An antibody Fv against a protein from uncultured bacterium plasmid pRGF00143

The starting design was an antibody Fv set against a largely helical surface of its target, a protein from the uncultured bacterium plasmid pRGF00143.

Target sequence: MGMKYYRLFDTLNRKDMKKSDLRKILSPRTIAKLSKGESISGETIEKICSFLNCQPENIMEYVPEEPEQVPHQSEK

Starting design: VH: QITLKESGPTLVKPTQTLTLTCTVSGFSVADYFVNWIRQPPGKALEWLGVIFPDGHAYYNAAFMSRLTITKDNSKNQVVLTMNNMDPVDTATYYCARGFRPYGVGGFAYWGQGTLVTVSS VL: DIQMTQSPSSLSASVGDRVTITCKASQDIDEYLAWYQQKPGKAPKLLIYDATTRQTGVPDRFSGSGYGTDFTFTISSLQPEDIATYFCQQDDRFPLTFGQGTKLEIK

The two are predicted to dock like this:
Amino acid sequence: MGMKYYRLFDTLNRKDMKKSDLRKILSPRTIAKLSKGESISGETIEKICSFLNCQPENIMEYVPEEPEQVPHQSEK
Amino acid sequence: QITLKESGPTLVKPTQTLTLTCTVSGFSVADYFVNWIRQPPGKALEWLGVIFPDGHAYYNAAFMSRLTITKDNSKNQVVLTMNNMDPVDTATYYCARGFRPYGVGGFAYWGQGTLVTVSS
Amino acid sequence: DIQMTQSPSSLSASVGDRVTITCKASQDIDEYLAWYQQKPGKAPKLLIYDATTRQTGVPDRFSGSGYGTDFTFTISSLQPEDIATYFCQQDDRFPLTFGQGTKLEIK
């Protein structure tokens, strides 16, 4: 999947918040999806942005998949 | 096989800058958080900071005035730089990774560690 | 910062004993707690993550329990190879913080 959500954890910490604070707005299932890097809905993105007072770019990044079969360590 | 290995000087004089390199294999630093942790002899582990897949770093406030973490995705290396070393900074330094690509969590993978001694 | 307080600081037990170590977080951290084993001269080894989940390859005599602030690590039947220092660690927020450790010895 090309959408990556790791910026969420950076944004939480920069706002002096914890992973456990997400339970205030998200179900345990949705939090598990974020931890696994699975796709989340636009509605979920909206909830997170409202909760953190931030923009989608603060919680996610699109990373294009490399079309060529190269060793993983050679991409960058 | 996932491996991490710390390399750099083992003896540093007070006030000097420490530079350590974490070289990883079996995964890309472009896809995983890499953390630096240290352990003074006989003492608890101290988390120093983390570098994110996009190259953004987050530091423990106790060290952030003299600590820089960077990486080179093409070399699969993460670099720790710590300025103004003091004898109290004598510790074994580790790089470590969690088992999930986008989580900071329990560290499933550790380097062997390198003891850095700071003395005259 | 979230402080992690372990007890006891050291422990002596016989082979076959049940060993219990506790860890208390200064704030509610849900299940975001890990347990490590560290032998002299070696890097820590992850045993338990998310408070209760055993890492792959870890013997079933090692277990963890707890939620929120109070956590327990148990060795059901102590083996000679379990001589080590054991640490808890929270991963709910930065800075990631570790307990001071519990040194386990065989008497």
């Amino acid at each position: 999947m090309g959408m990556k959500y790791y910026r969420l954890f950076d944004t939480l910490n920069r706002k002096d918040m914890k992973k456990s604070d997400l339970r205030k707005i998200l179900s345990p299932r949705t939090i598990a999806k974020l931890s696994k890097g699975e796709s989340i809905s636009g509605e979920t993105i909206e909830k997170i942005c409202s909760f953190l007072n931030c923009q989608p770019e603060n919680i996610m990044e699109y990373v294009p998949e490399e079309p060529e079969q190269v060793p993983h360590q050679s991409e960058k | 096989q996932i491996t991490l290995k710390e390399s750099g000087p083992t003896l540093v004089k007070p006030t000097q800058t420490l530079t350590l390199t974490c070289t990883v294999s079996g995964f890309s630093v472009a896809d995983y958080f890499v953390n630096w942790i240290r352990q003074p002899p006989g003492k608890a582990l101290e988390w120093l900071g983390v570098i994110f897949p996009d190259g953004h770093a987050y530091y423990n406030a106790a060290f952030m005035s003299r600590l820089t973490i960077t990486k080179d995705n093409s070399k699969n290396q993460v670099v720790l730089t710590m300025n103004n070393m003091d004898p109290v900074d004598t510790a074994t330094y580790y790089c470590a990774r969690g088992f999930r690509p986008y989580g900071v969590g329990g560290f499933a993978y550790w380097g062997q560690g390198t003891l850095v001694t700071v003395s005259s | 910062d979230i402080q992690m307080t372990q007890s006891p600081s050291s422990l002596s037990a016989s082979v076959g004993d049940r060993v219990t170590i506790t860890c208390k977080a200064s704030q509610d951290i849900d299940e975001y707690l890990a347990w490590y084993q560290q032998k002299p001269g070696k890097a820590p080894k992850l045993l338990i993550y998310d408070a209760t989940t055993r890492q792959t390859g870890v013997p079933d005599r090692f277990s963890g329990s707890g939620y929120g602030t109070d956590f327990t690590f148990t060795i059901s039947s102590l083996q000679p190879e379990d001589i080590a220092t054991y640490f808890c660690q929270q991963d709910d927020r930065f800075p990631l913080t570790f307990g001071q450790g519990t040194k386990l010895e065989i008497k």

Binder residues carry H: for the heavy chain or L: for the light chain, and residues without a prefix belong to the target. Numbering is sequential along each chain and follows no antibody scheme. All structures and effects on binding were computed rather than measured, so they may be mistaken.

The heavy chain gathered H:F33, H:F52, H:P53, H:D54 and H:Y102 around target Y6, while H:A57 and H:Y58 reached N13 and R14 further along the helix. The light chain used CDR-L1 and CDR-L3 to meet a polar stretch containing D16, K18, K19 and S20.

In trial 1, P to I at position H:53 gave a much poorer predicted binder. The proline, in CDR-H2, had rested against target Y6, and the variant could not be placed reliably on the target. Isoleucine is also nonpolar, but lacks the ring that restrains the backbone, which may have mattered for the loop's shape.

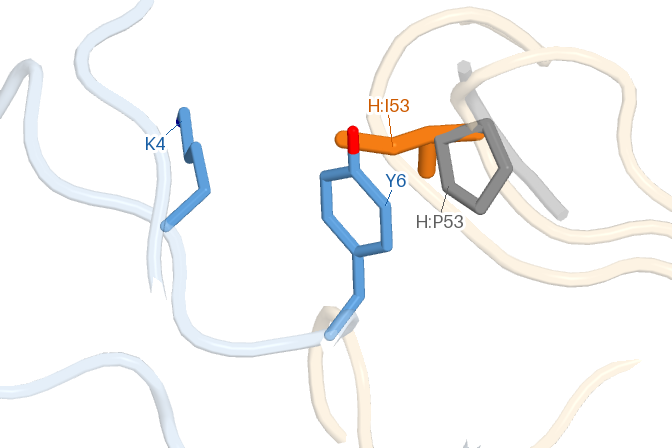
P to I at position H:53, with the old side chain in gray, the new one in orange, and target K4 and Y6 in blue. These views use one predicted model apiece and draw its polar contacts as dashes; the text counts only contacts that most of the models share.

Trial 2 changed F to Y at position H:52, and the modelled interface deteriorated sharply. The phenylalanine had lain against target Y6 and D10, whereas tyrosine yielded no dependable complex. The only addition was a hydroxyl, so the site may have lacked room or a suitable partner for it.

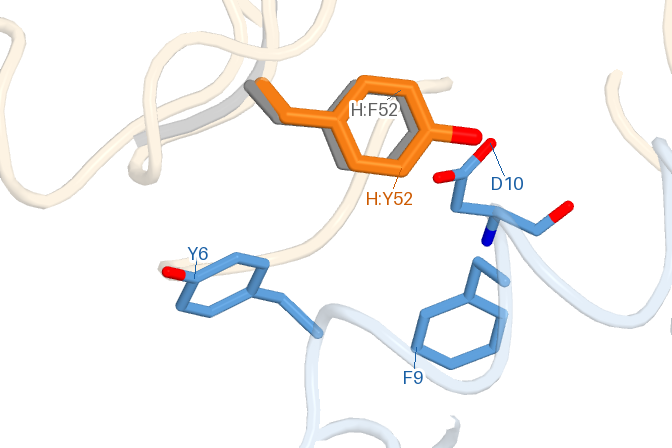
F to Y at position H:52, overlaid on the parent's pose, with target Y6, F9 and D10.

D to I at position H:54, in trial 3, was predicted to impair binding severely. The aspartate had touched target Y6, hydrogen-bonded to it through the backbone, and formed a salt bridge with R7, although it also lay near the acidic E61. No clear binding mode emerged with isoleucine. A branched hydrocarbon was probably ill suited to such charged surroundings.

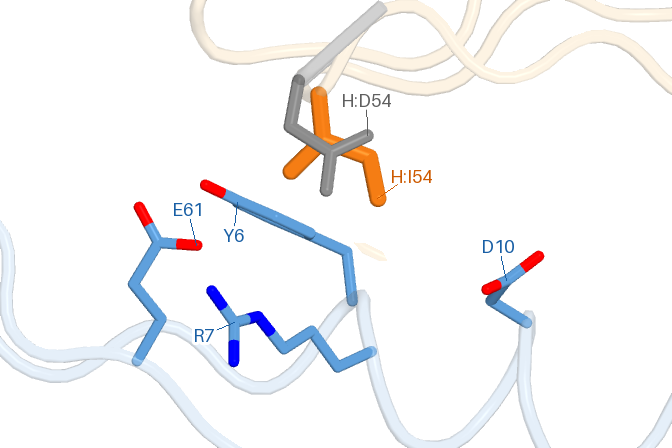
D to I at position H:54, with target Y6, R7, D10 and E61.

Trial 4, D to S at position L:92, produced a far poorer predicted binder. This CDR-L3 aspartate had sat against target K18 and S20 and made a main-chain hydrogen bond with K19. Its side chain also bonded to the backbone of K19 and S20 and to the S20 hydroxyl. The variant's placement was uncertain, but a short, neutral serine seemed unlikely to reproduce that network.

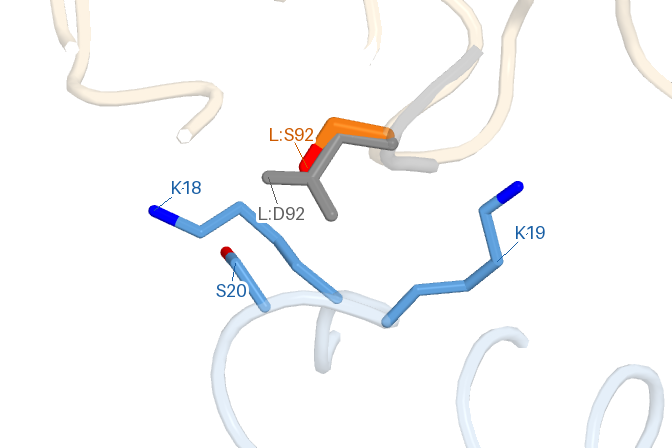
D to S at position L:92, overlaid on the parent's pose, with target K18, K19 and S20.

With D to E at position L:30 in trial 5, the modelled interface deteriorated. The CDR-L1 aspartate had contacted target S20, and the glutamate variant had no well-defined position on the target. Because the charge was unchanged, the extra length was the likelier problem.

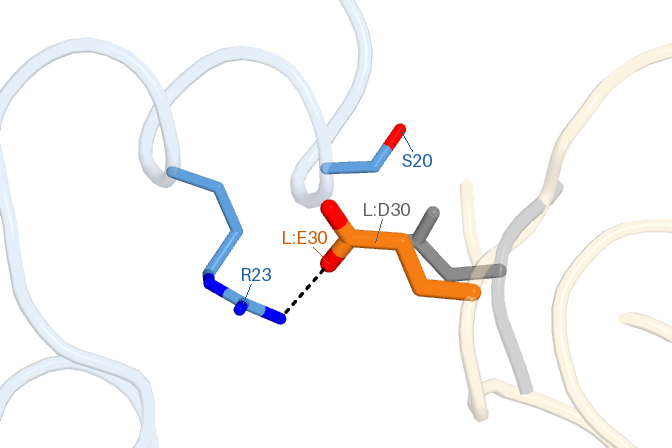
D to E at position L:30, with target S20 and R23.

Trial 6 substituted P to W at position H:53 and was predicted to impair binding greatly. No trustworthy complex showed what became of the contact with target Y6. Like isoleucine, tryptophan added bulk while removing proline's restraint, and either could have been responsible.

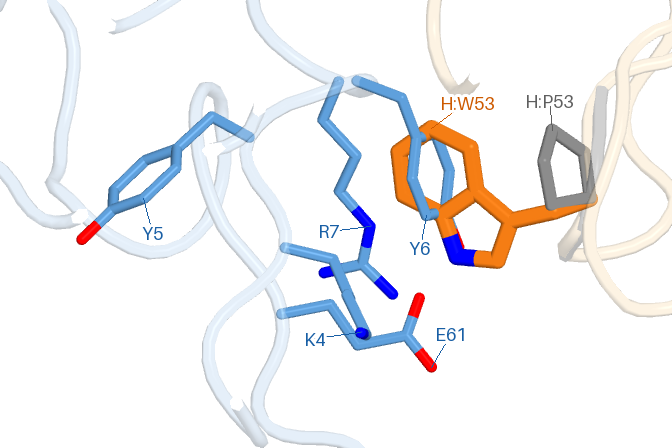
P to W at position H:53, overlaid on the parent's pose, with target K4, Y5, Y6, R7 and E61.

In trial 7, D to Q at position L:92 made a much poorer predicted binder. How it sat on the target was unresolved. Glutamine can form hydrogen bonds, but it is longer and uncharged, and probably could not meet K19 and S20 as the aspartate had.

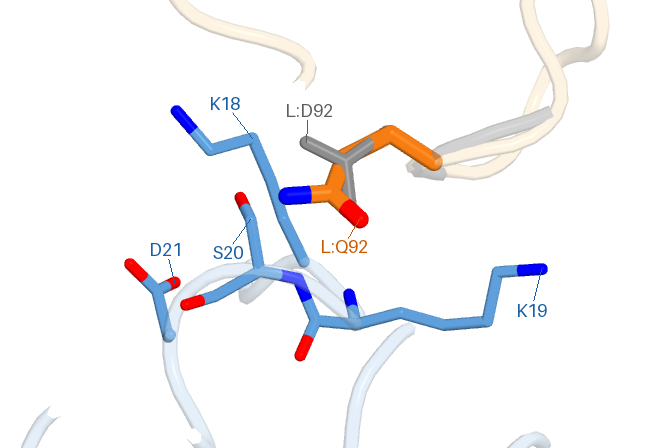
D to Q at position L:92, overlaid on the parent's pose, with target K18, K19, S20 and D21.

Trial 8 changed R to S at position L:93, and the modelled interface deteriorated badly. The arginine had lain along target D16 and K18 and formed a salt bridge with D16. Serine offers neither that reach nor that charge, a plausible reason why no convincing complex was found.

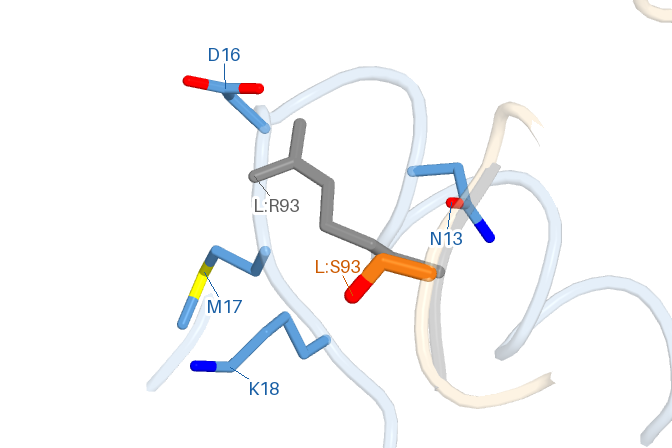
R to S at position L:93, overlaid on the parent's pose, with target N13, D16, M17 and K18.

D to N at position L:91, in trial 9, was predicted to impair binding heavily. The aspartate had held target K19 through a salt bridge and a hydrogen bond from its own backbone. The variant could not be positioned with any certainty. Since asparagine is almost the same size, the result pointed to the lost charge.

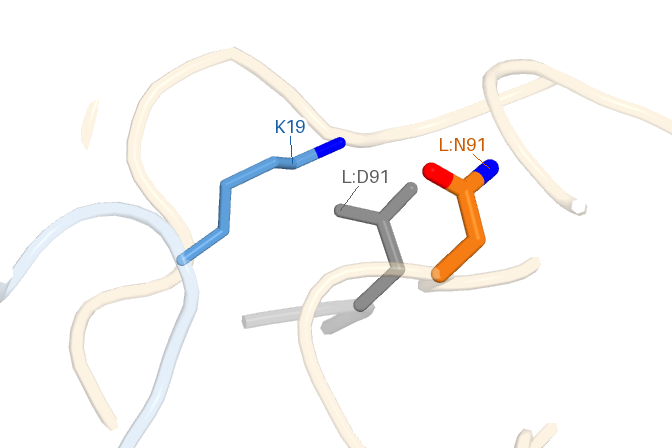
D to N at position L:91, with target K19.

Trial 10, Y to Q at position H:58, gave a poorer predicted binder. The tyrosine had covered target N13 and R14 and hydrogen-bonded to the N13 backbone. The new contacts could not be read reliably, but a flexible amide was presumably a weak replacement for the broad ring.

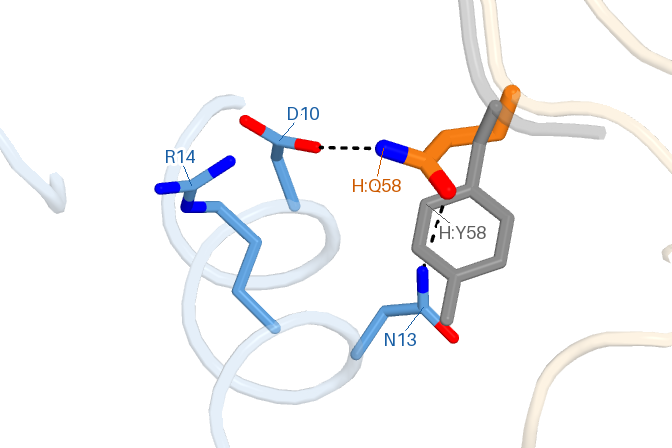
Y to Q at position H:58, with target D10, N13 and R14.

In trial 11, D to N at position L:28 was predicted to improve binding. This CDR-L1 residue kept its backbone hydrogen bond to target K18, and neighbouring L:Q27 gained a hydrogen bond to the same lysine. The charge was apparently dispensable here, and the amide may have let the loop settle more favorably. This variant replaced the starting design as the parent.

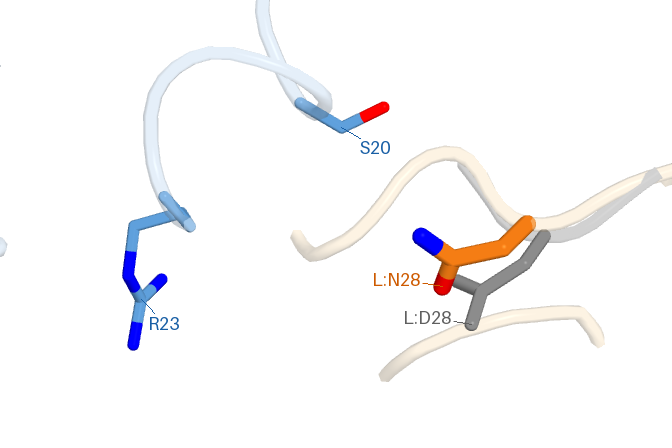
D to N at position L:28, with target S20 and R23.

Trial 12 repeated P to I at position H:53 on the new parent, and the modelled interface deteriorated steeply. Proline had still been touching target Y6, while isoleucine again left the binding mode unsettled. The light-chain substitution had not made this change tolerable.

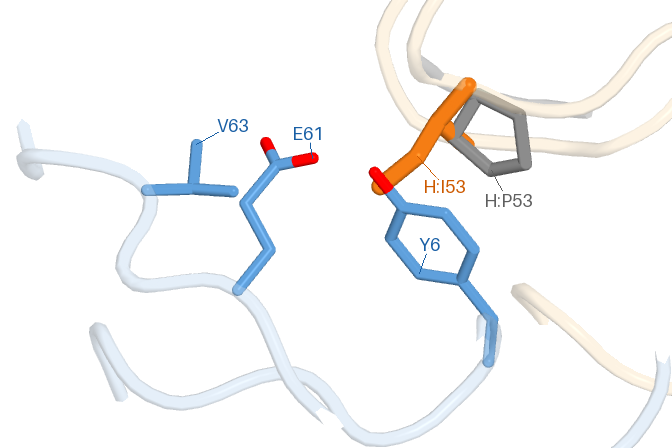
P to I at position H:53, overlaid on the parent's pose, with target Y6, E61 and V63.

D to Y at position L:92, in trial 13, yielded a far poorer predicted binder. There was no reliable structure to inspect, but a large ring was unlikely to replace the carboxylate's bonds to target K19 and S20. Together with serine and glutamine, it suggested a specific need for aspartate.

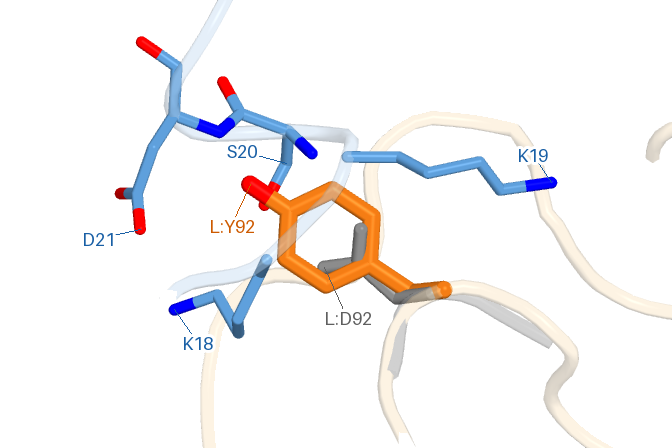
D to Y at position L:92, overlaid on the parent's pose, with target K18, K19, S20 and D21.

Trial 14 changed E to Y at position L:31 and was predicted to impair binding severely. The CDR-L1 glutamate had only grazed target R23, and the tyrosine merely brushed I31. Elsewhere, H:R100 gained contact with S35, but the hydrogen bonds from H:A57 to R14 and from H:Y58 to N13 disappeared. The local contacts did not explain so large an effect, though the distant losses suggested that the Fv had shifted.

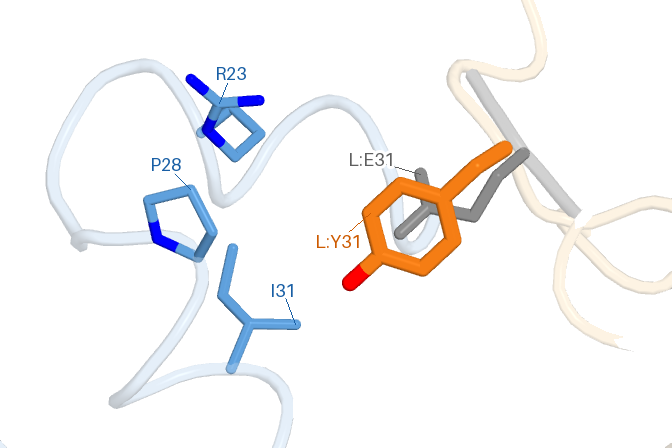
E to Y at position L:31, with target R23, P28 and I31.

Trial 15 changed D to N at position H:54, and the modelled interface improved greatly. Asparagine preserved the packing and backbone hydrogen bond with target Y6, giving up both the salt bridge to R7 and the like-charge approach to E61. Elsewhere, H:F33 gained contact with F9, H:Y102 lost contact with K4, and H:R100 met S35 while coming close to the similarly charged K36. Relief of repulsion from E61 may have outweighed the lost salt bridge. Isoleucine had also removed the charge, however, so keeping a small polar side chain probably mattered too. This variant became the parent, with L:N28 retained.

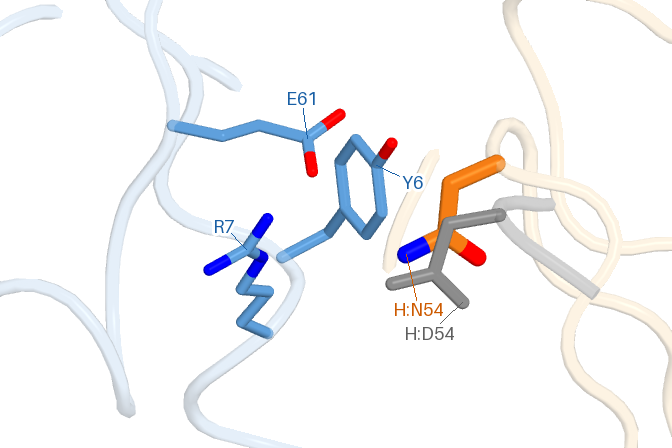
D to N at position H:54, with target Y6, R7 and E61.

In trial 16, D to N at position L:30 made a much poorer predicted binder. In this parent, the aspartate touched target S20 and formed a salt bridge with R23. Asparagine touched both but lost the bridge. The bonds from L:Q27 and L:N28 to K18 also went, as did the contact of H:F52 with Y6, and L:R93 came near the positive charge of K18. New hydrogen bonds from H:H56 to D10 and R14 did not compensate. Taken with the glutamate result, this suggested that both charge and length counted here.

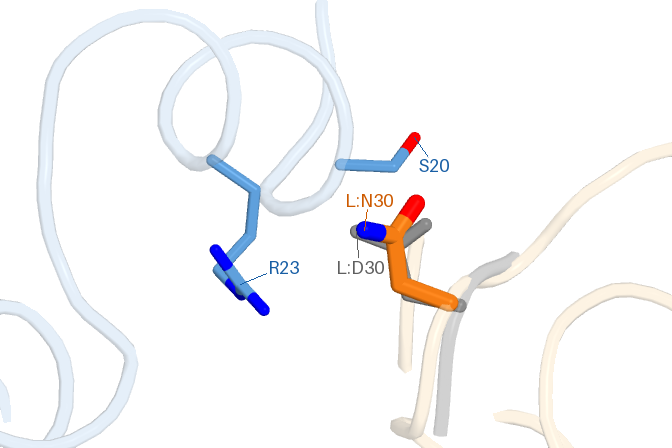
D to N at position L:30, with target S20 and R23.

Trial 17 revisited F to Y at position H:52 and was predicted to impair binding greatly. Phenylalanine had kept its contacts with target Y6 and D10, while tyrosine again gave no credible arrangement. The hydroxyl appeared unwelcome in this parent too.

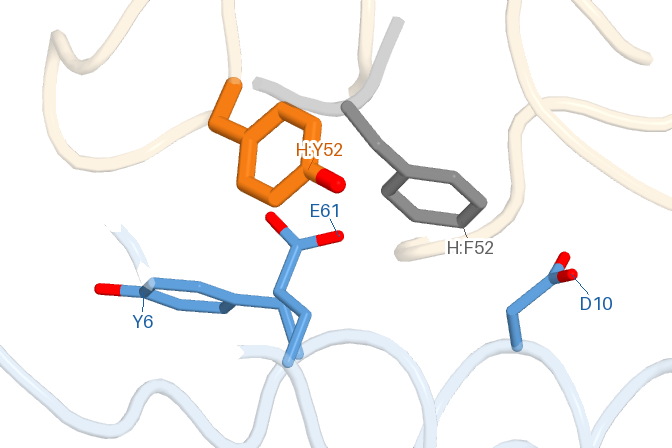
F to Y at position H:52, with target Y6, D10 and E61.

With P to I at position H:53 in trial 18, the modelled interface deteriorated sharply. Isoleucine touched target Y6, as proline had, while H:H56 gained a hydrogen bond to D10 and H:Y102 reached Y5. However, H:F33 lost F9, and L:Q27 and L:N28 lost their bonds to K18. Touching Y6 was therefore not enough, which fitted the idea that proline helped set the wider geometry.

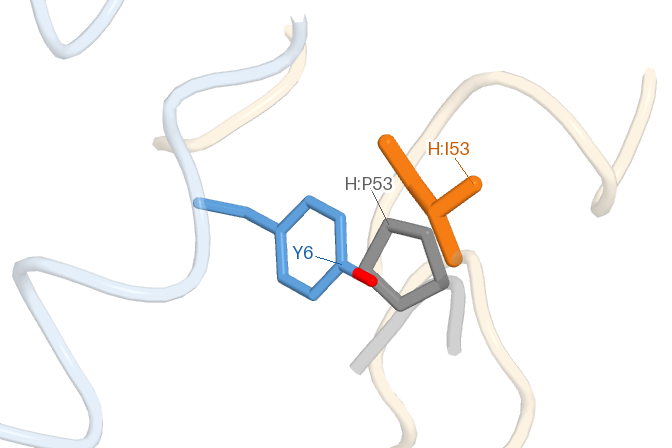
P to I at position H:53, with target Y6.

The best design was the one from trial 15, combining D to N at position L:28 with D to N at position H:54. It was a far better predicted binder than the start, with a well-defined modelled interface.

Final design: VH: QITLKESGPTLVKPTQTLTLTCTVSGFSVADYFVNWIRQPPGKALEWLGVIFPNGHAYYNAAFMSRLTITKDNSKNQVVLTMNNMDPVDTATYYCARGFRPYGVGGFAYWGQGTLVTVSS VL: DIQMTQSPSSLSASVGDRVTITCKASQNIDEYLAWYQQKPGKAPKLLIYDATTRQTGVPDRFSGSGYGTDFTFTISSLQPEDIATYFCQQDDRFPLTFGQGTKLEIK

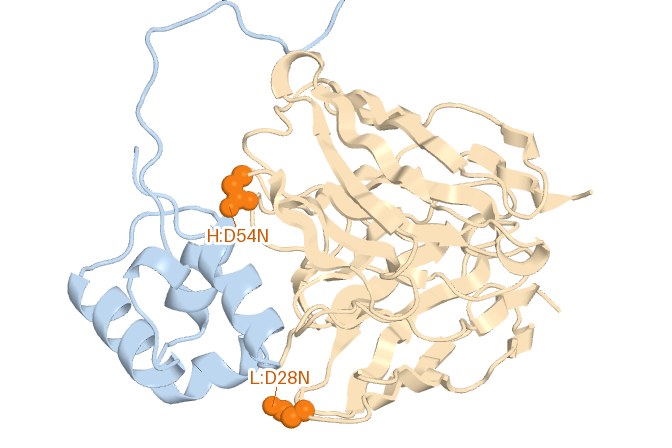
The whole final complex, with the target in pale blue, the binder in pale orange, and the substituted side chains L:N28 and H:N54 as orange spheres.

Overall, the predictions favored a cluster of rings around target Y6, with phenylalanine at H:52, proline at H:53 and a small, neutral amide beside them at H:54. H:F33 and H:Y102 completed the cluster and reached F9, though neither was varied. Tyrosine at H:58 suited the surface over N13 and R14. On the light chain, the predictions favored aspartate at L:30 for R23, at L:91 for K19 and at L:92 for the backbone of K19 and S20, along with arginine at L:93 for D16. Glutamate at L:31 also paired with R23 in the final model, while asparagine was preferred at L:28, where the contact ran through the backbone.

The predictions argued against a hydroxyl on the H:52 ring, bulky replacements at H:53, isoleucine at H:54, tyrosine at L:31, and neutralizing or resizing the aspartates at L:30 and L:92. Exchanging aspartate for asparagine was favored where the acid faced another acid or made no salt bridge, at H:54 and L:28, and disfavored at L:30 and L:91, where it paired with a basic target residue without that conflict.